# Shaping a minibinder for mouse NUDT13

The target is the Nudix hydrolase domain of mouse NUDT13, a mitochondrial NAD(P)H pyrophosphatase. The site spans several strands of a sheet, a neighbouring helix and the loops around them. The binder has 83 residues in two helices.

Target sequence: PQMAPVVITLVSDGARCLLARQSSFPKGLYSALAGFCDIGESVEETVHREVAEEVGLEVENIQYSASQHWPFPNSSLMIACHATVKPGHTEIQVNLKELEAAAWFSLDEVTTALRRKGSLALQPSEAS

Starting binder: DDEEEIERLEELIEEVEEGIALVAAKIAALLKAMDDPDESEEERKAHLFMLIIYNFMYYMYRMAYRRLRRELAAARRRLARRQ

Predicted structure:
Amino acid sequence: PQMAPVVITLVSDGARCLLARQSSFPKGLYSALAGFCDIGESVEETVHREVAEEVGLEVENIQYSASQHWPFPNSSLMIACHATVKPGHTEIQVNLKELEAAAWFSLDEVTTALRRKGSLALQPSEAS
Amino acid sequence: DDEEEIERLEELIEEVEEGIALVAAKIAALLKAMDDPDESEEERKAHLFMLIIYNFMYYMYRMAYRRLRRELAAARRRLARRQ
Repeated sequence: PQMAPVVITLVSDGARCLLARQSSFPKGLYSALAGFCDIGESVEETVHREVAEEVGLEVENIQYSASQHWPFPNSSLMIACHATVKPGHTEIQVNLKELEAAAWFSLDEVTTALRRKGSLALQPSEAS
Repeated sequence: DDEEEIERLEELIEEVEEGIALVAAKIAALLKAMDDPDESEEERKAHLFMLIIYNFMYYMYRMAYRRLRRELAAARRRLARRQ
């Protein structure tokens, strides 16, 4: 049997990371961006497309981090990547057809939430 | 049939439980590493990125688990009604 690749991408600007949520997520939960590879796409092409489509950003320095079997919906290969947002282009344009919200979170905010609750139950920071 | 569907769902649930356990262990190890007061800023950033990824995987597994449990309960109810 064949496994469809799905890419999960953590986008960063060096001090902050981009997290997003769908309305189906438990209340307040944010996570990295995820999307299936289209036919004929490389992992890098998927990262570029999904980030642009979901949050309107361009990234560089895409690096593989880990992979994991993901049994849903139909046995997928989850490929985890890191990517850096291109300098000067950090304005998020949330695609509300895909996401409920997306925001930049400081590394301190994320660390505090994960230590206190063991989850990314976060509130979006104020626009800066 | 319902009996085959129940067996399939039970196998999937077991696989998801194993995934949850694996990811939970990774998260625990990362949190322990981040409790080290001698952790450098570089190490902290690397650990945090991995923790974010595993935390997402954890919650995706948990959501899948809840859905599978609902499907299993429904399949069991259908089988019980046929008998």

All structures and binding outcomes here are computational estimates, and none has been measured. Each mutant is built on the running best, initially the starting binder, and compared with it. Target residues are always marked as such; all others belong to the binder.

## The target's sheet and adjoining loops

Does the F49R/I53L mutant outperform the running best at binding?

Prediction: No, they perform alike. Both mutations lie in the binder's second helix. Arg49 rests against target Leu10 and His82 as Phe49 does, perhaps using its long hydrocarbon stem in place of the ring. Leu53 keeps target Ala80 and also reaches target Ile8, without evident benefit. Neither mutation is kept.

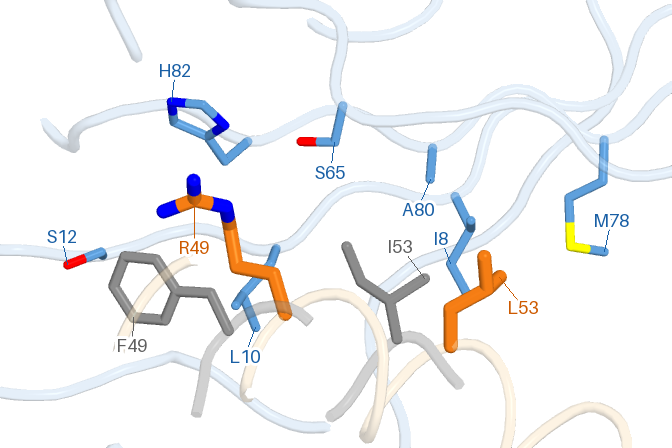
F49R/I53L near target Ile8, Leu10, Ala80 and His82, with old side chains gray, new ones orange and target residues blue. Throughout, dashed lines are the polar contacts of just the one model drawn; the discussion ignores those that don't recur across predictions.

Does D35A/Y61F reduce how well the binder holds onto the target?

Prediction: No, the modelled hold is about the same. Ala35, in the first helix, gives up a salt bridge to target Arg115. Phe61, in the second, loses tyrosine's hydrogen bond to the backbone of target His69 but still covers target Trp70 and Pro71. Neither polar link seems essential, and the starting binder stays.

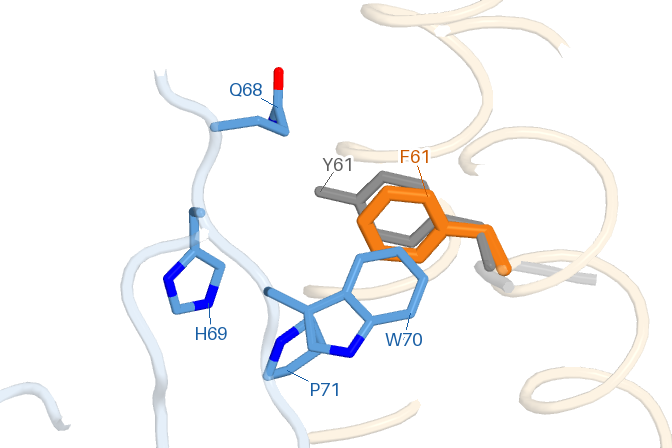
Y61F beside target His69, Trp70 and Pro71.

Suppose V16L/F56M were present. Would this become a poorer binder?

Prediction: No, it is expected to be about as good as before. Leu16, in the first helix, loses valine's contact with target Phe72. Met56 meets target Ile8 and Ser31 just as Phe56 does, suggesting that a flexible hydrophobic chain can replace the ring. The pair is set aside.

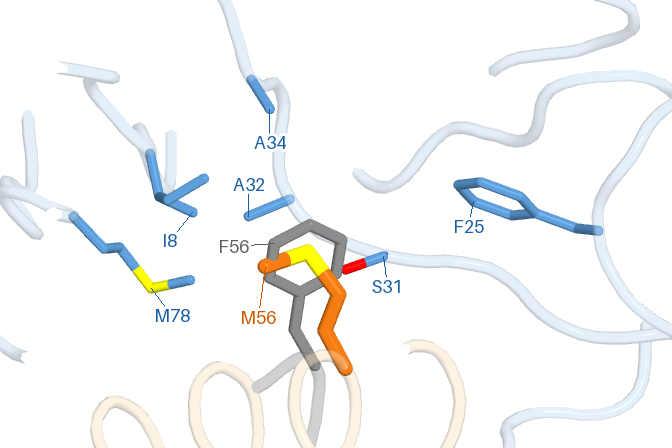
F56M among target Ile8, Phe25, Ser31 and Met78.

## Where the target's helix meets the sheet

Does L51A/N55L/A64L reduce the binder's affinity for the target?

Prediction: No, computed affinity stays much as it is. The small Ala51 only grazes target Leu114, which Leu51 leans on. Leu55 retains that same neighbour while trading target Ser119 for target Leu120, and Leu64 touches target Phe72 as alanine does. Losses and gains may cancel, or each may be minor. Nothing carries forward.

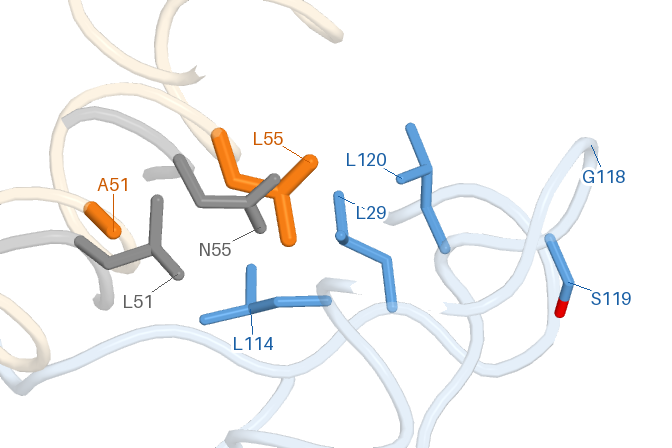
N55L and L51A near target Leu114, Ser119 and Leu120.

How would you describe the impact of F49P/I52V on binding?

Prediction: Negligible, most likely. Pro49 still meets target Leu10 and His82. The shorter Val52 keeps target Leu10 but exchanges target Val110 for target Leu120. Proline usually disrupts a helix, and the contacts do not explain why it is tolerated here. The running best is unchanged.

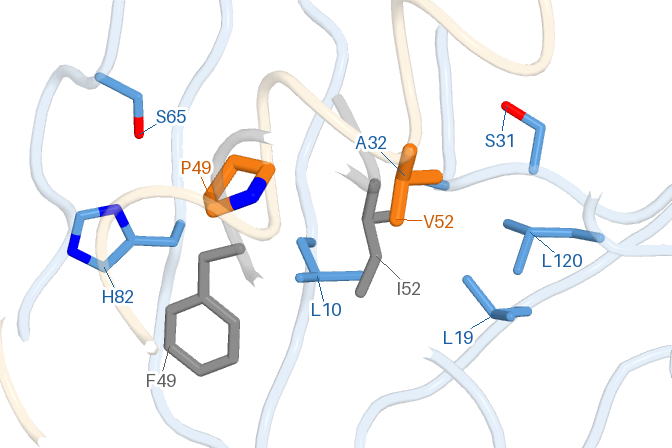
I52V and F49P with target Leu10, His82 and Leu120.

Would E15G/L48K/L51R be considered an affinity-maturing change?

Prediction: No, it erodes computed affinity. The mutant cannot be placed reliably on the target, so its contacts are unknown. In the running best, Leu48 nestles against target Leu107, Val110 and Thr111, Leu51 meets target Leu114, and Glu15 just brushes target His69. Positive charges probably suit the largely hydrophobic face of the target helix poorly, though glycine could also loosen the binder's first helix. All three mutations are dropped.

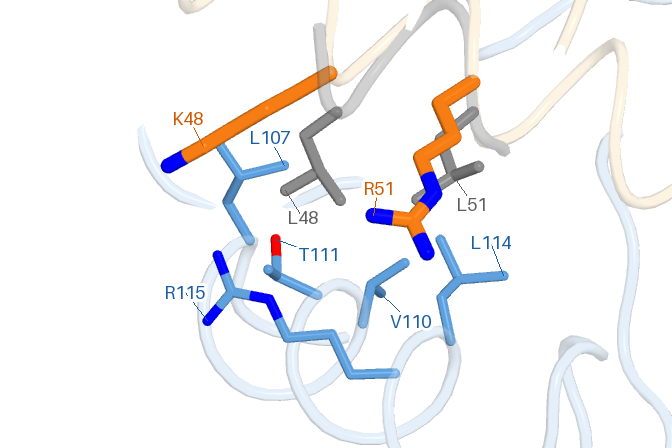
L48K and L51R with target Leu107, Val110, Thr111 and Leu114.

Does the M34W/K45Y mutant bind better than the running best?

Prediction: No, the two come out alike. Trp34 lies against target Thr111, whereas Met34 makes a backbone hydrogen bond to target Arg115. Tyr45 loses lysine's hydrogen bond to the backbone of target Gly14 but preserves the contact with target Leu107, which may be the more useful one. Neither is adopted.

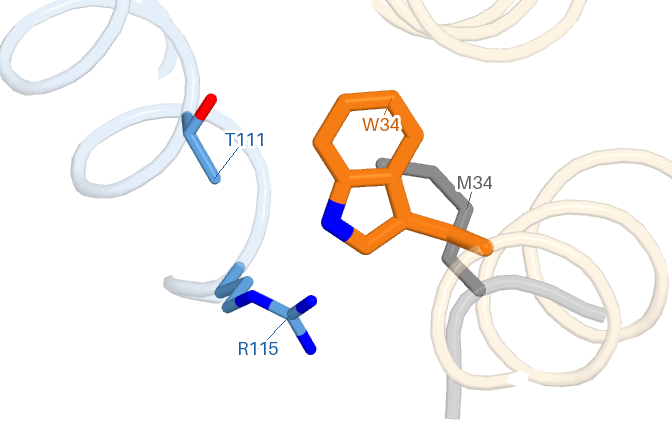
M34W near target Thr111 and Arg115, with the old binder laid onto the new pose.

## Across the strands and their borders

Does E15S/M60N loosen the binder's hold on the target?

Prediction: No, the expected hold is essentially unaffected. Ser15 loses only a glancing contact with target His69. Asn60, though shorter and more polar than methionine, still sits against target Trp70. Little changes at the interface, and the running best stands.

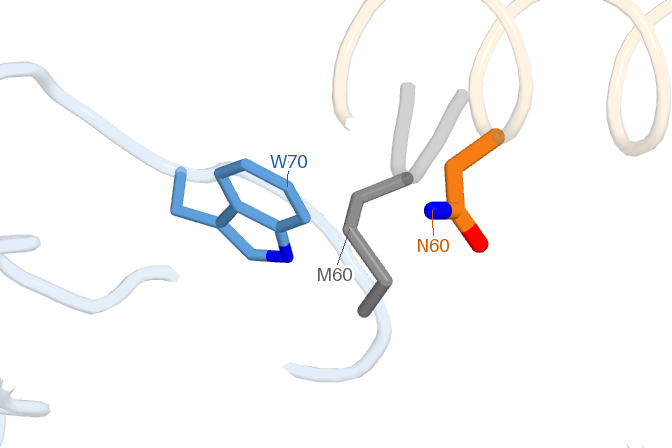
M60N beside target Trp70.

Suppose the binder carried F49Y/N55H. Would it bind more poorly?

Prediction: No, it is expected to bind better. Tyr49 keeps the ring against target Leu10 and His82 and adds a hydrogen bond to target Ser12. His55 stays on target Leu114 but moves from target Ser119 to target Gly118, hydrogen bonding to its backbone. Each side chain pairs a ring for packing with a polar group that finds a partner, a plausible source of the gain, though their shares cannot be separated. This mutant becomes the running best.

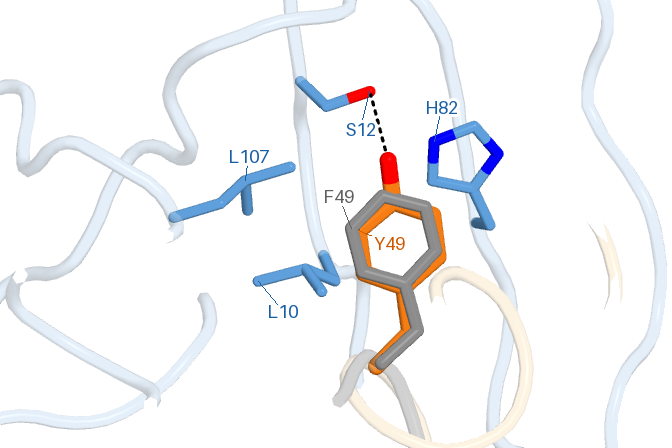
F49Y with target Leu10, Ser12 and His82.

Does K45R/M50Y lower the binder's affinity for the target?

Prediction: Yes, modelled affinity falls. Arg45 has no lasting target contact, whereas Lys45 reaches target Gly14 and Leu107. Tyr50 hydrogen bonds to the backbone of target Ser65 but loses methionine's contact with target Ala66. Ile52 also parts from target Leu120, and Ile53 from target Ile8. The new bond apparently cannot repay these losses, and the pair is discarded.

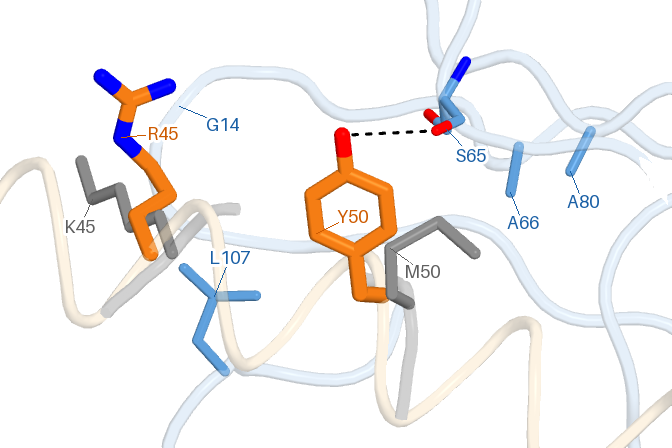
M50Y and K45R near target Gly14, Ser65, Ala66 and Leu107.

## Around target Gln68 and Pro71

What impact would you expect V23D/M57F/Y61N to have on binding?

Prediction: Positive, most likely. Val23 hardly reaches target Gln68, but Asp23 hydrogen bonds to it. So does Asn61, giving up tyrosine's contacts from target His69 through Phe72. Phe57 keeps methionine's contacts with target Gln68 and Met78, leaves target Trp70, and spreads onto target Ala66, Ser67 and Ala80.

Elsewhere, Val16 shifts from target Phe72 to target Pro71, Tyr54 meets target Ala66, and Met60 gains a backbone hydrogen bond to target Trp70. Ile52 and Ile53 lose target Leu120 and Ile8 respectively, so those contacts look dispensable. A glutamine amide can both donate and accept hydrogen bonds, so polar partners for it may help, as may the broad ring on the sheet. All three mutations enter the running best.

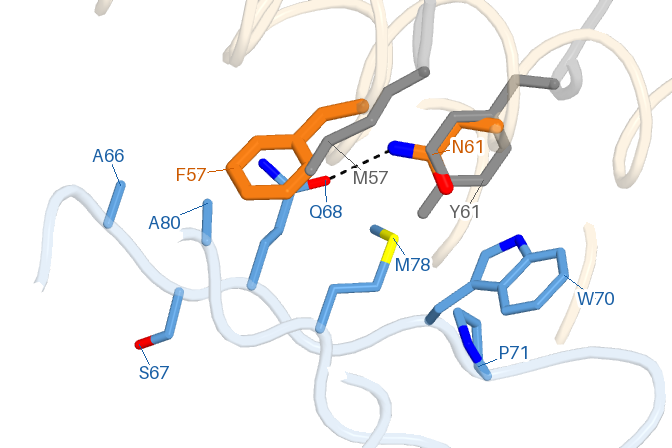
M57F and Y61N among target Ala66, Gln68, Trp70 and Met78.

Would L12N/G19N count as an affinity-maturing change?

Prediction: Yes, computed affinity matures. Both positions are in the first helix. Asn12 touches target Pro71, where Leu12 touches target Phe72. Gly19 has no steady partner, but Asn19 lies against target Gln68 and hydrogen bonds to the backbone of target His69. Phe56 and Phe57 both gain target Trp70, and Phe57 reaches target Ile8 while leaving target Ala66, Ser67 and Ala80. The benefit could come from the added polar contact, the resettled rings or both. The pair joins the running best.

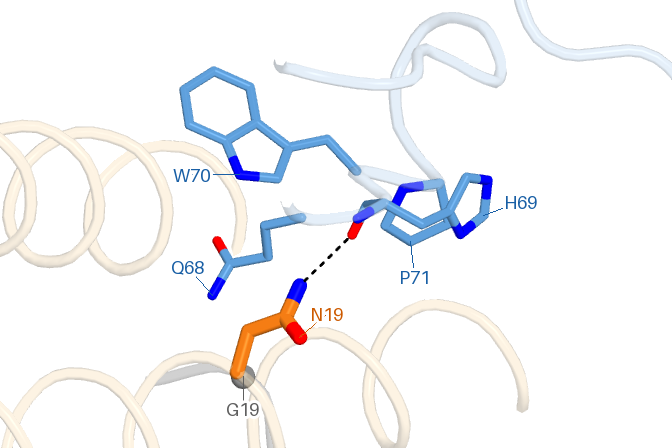
G19N beside target Gln68, His69, Trp70 and Pro71.

Does V16T/A64S outperform the running best at binding?

Prediction: No, they perform about equally. Thr16 is a polar near-match for valine in shape and only skims target Pro71, on which Val16 rests. Ser64, like Ala64, scarcely reaches target Phe72, while Asn61 picks up target Trp70. These shifts appear minor, and the mutations are not kept.

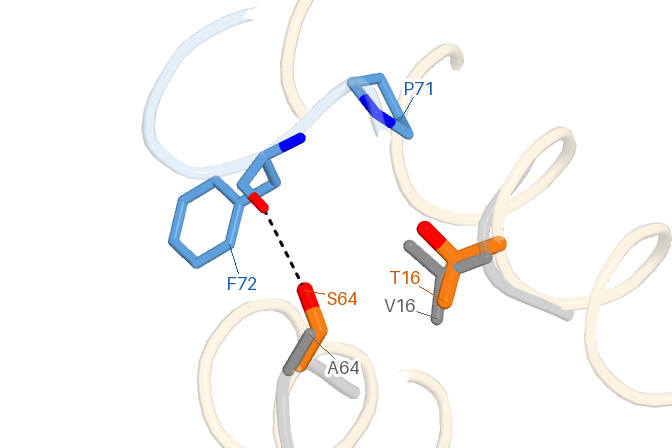
V16T/A64S near target Pro71 and Phe72.

## The flanking helix and loops, and the sheet between

Does L51F/A64V weaken the binder's grip on the target?

Prediction: Yes, the modelled grip is weaker. Phe51 keeps target Leu114 and adds target Arg115, and Val64 closes onto target Phe72. Tyr49 gains target Leu107, and Ile52 gains target Leu114. However, Lys45 loses target Leu107, Phe56 loses target Trp70, and Tyr59 loses target Pro26. The extra bulk may nudge the second helix away from more useful contacts. The running best stays.

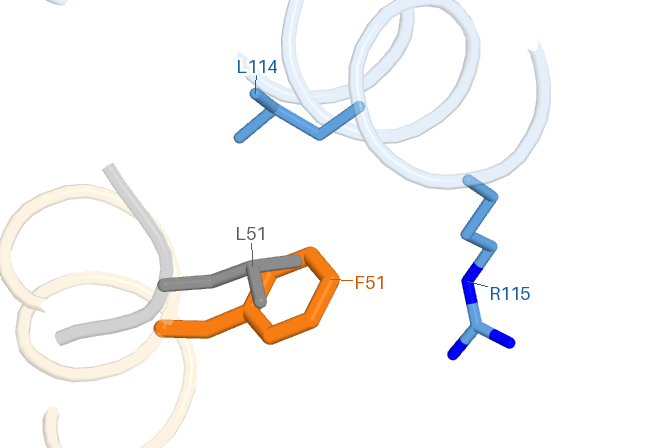
L51F beside target Leu114 and Arg115.

Suppose Y59V/A64S were present. Would binding suffer?

Prediction: No, it is expected to be about as good. Tyr59 covers target Pro26 and Leu29, which the smaller valine only brushes, and position 64 remains at the fringe of target Phe72. His55 gains target Ser119 and Leu120, and Phe56 gains target Phe25, possibly in compensation. Neither mutation is retained.

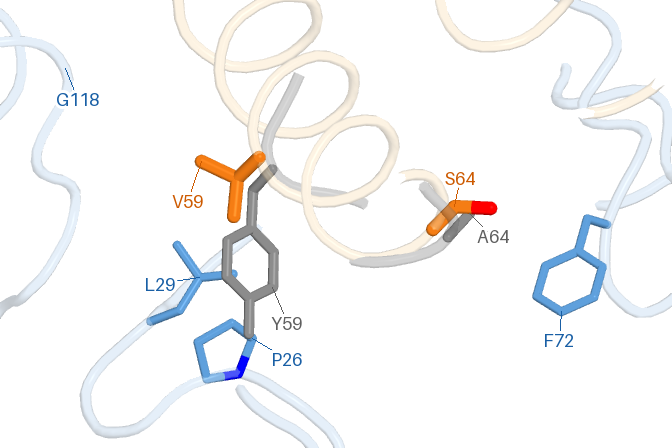
Y59V/A64S with target Pro26, Leu29 and Phe72.

Does V16T/Y59V/R67I reduce the binder's affinity?

Prediction: No, computed affinity holds roughly level. Thr16 again eases off target Pro71, and Val59 keeps only target Leu29, while His55 again gains target Ser119 and Leu120. Ile67 meets target Phe72 as arginine does, suggesting that this contact needs no charge. The running best is unchanged.

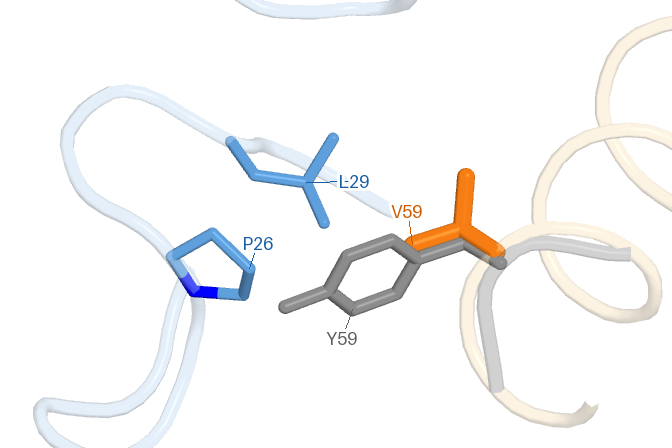
Y59V near target Pro26 and Leu29.

How would you judge the effect of Y59V/M63Q on binding?

Prediction: Probably negligible. Here Val59 holds both target Pro26 and Leu29, and Phe56 adds target Phe25. Gln63 lightly touches target Ser24 and Pro26, where Met63 has no stable contact. Across these mutants, a ring at position 59 seems optional. The pair is left behind.

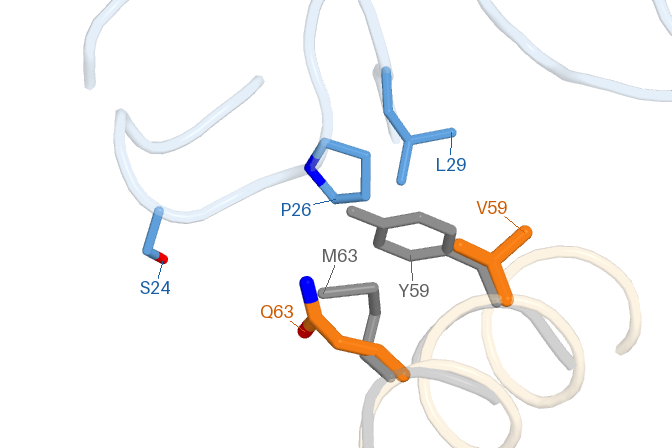
Y59V/M63Q with target Ser24, Pro26 and Leu29.

Would L68F/E71V mature the binder's affinity?

Prediction: No, modelled affinity stays flat. Phe68 keeps target Phe72 and adds target Pro71. Val71 loses glutamate's contact with target Phe72, and Arg67 leaves that ring too, while Val16, Met60 and Asn61 take it up. The loop seems to swap partners without net gain, and neither mutation is adopted.

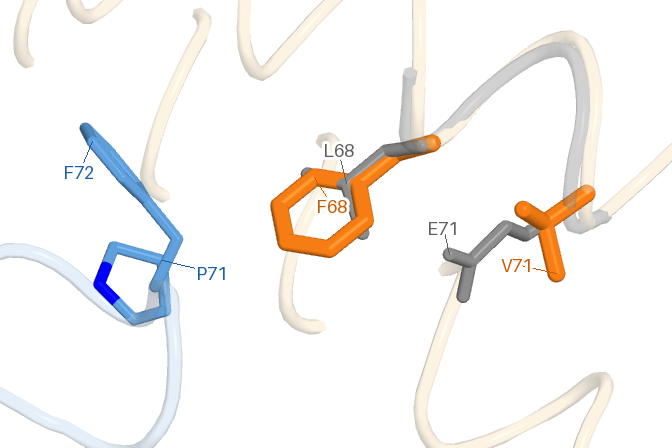
L68F/E71V beside target Pro71 and Phe72.

Does the K45D/I53E/H55Y mutant outperform the running best at binding?

Prediction: No, it underperforms. The short Asp45 all but loses lysine's contacts with target Gly14 and Leu107. Glu53 keeps target Ala80, adds target Leu10 and hydrogen bonds to the backbone of target Cys81, but brings a charge into hydrophobic surroundings. Tyr55 stays against target Leu114 and Gly118 without histidine's hydrogen bond, and Phe57 loses target Ile8. Any of these could contribute, and the mutant is discarded.

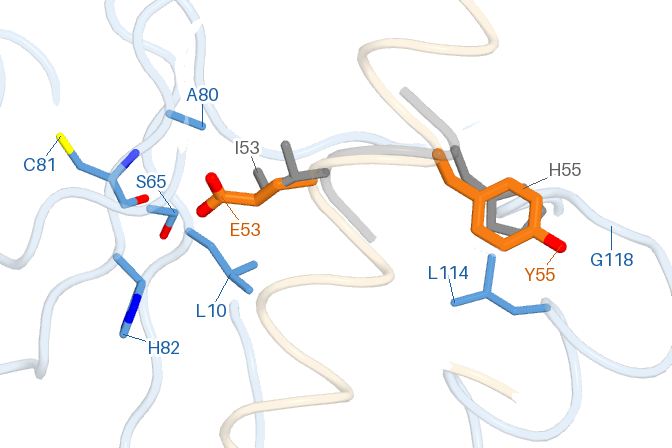
I53E and H55Y among target Leu10, Ala80, Cys81, Leu114 and Gly118.

## The whole interface

The overall best carries L12N/G19N/V23D/F49Y/N55H/M57F/Y61N and is predicted to bind far better than the starting binder.

Final binder: DDEEEIERLEENIEEVEENIALDAAKIAALLKAMDDPDESEEERKAHLYMLIIYHFFYYMNRMAYRRLRRELAAARRRLARRQ

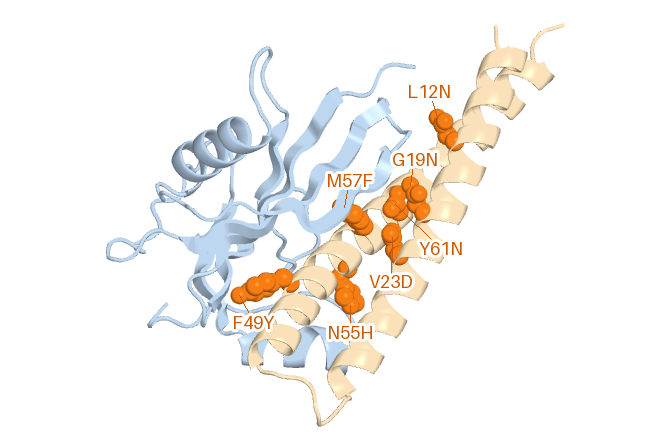
The final complex, with the target pale blue, the binder pale orange and side chains that differ from the start as orange spheres.

The predictions favor a hydrophobic stripe along the binder's second helix: Leu48 and Leu51 against the target helix, and Ile52, Ile53, Phe56 and Phe57 over the sheet. At its borders they favor rings that also hydrogen bond, with Tyr49 reaching target Ser12 and His55 the backbone of target Gly118. From target Gln68 to Pro71 they favor short polar side chains: Asn12, Asn19, Asp23 and Asn61. These mutations arrive in groups, so none earns the credit alone.

Position 45 seems to need a side chain that stays against target Leu107, as lysine and tyrosine can. Positions 16, 35, 59, 60 and 67 look more forgiving, as does 49, where even arginine and proline are tolerated in place of phenylalanine. With the same caution about grouped mutations, the predictions argue against charges at 48, 51 and 53, and against added bulk at 50 or 51 that comes at the cost of contacts elsewhere.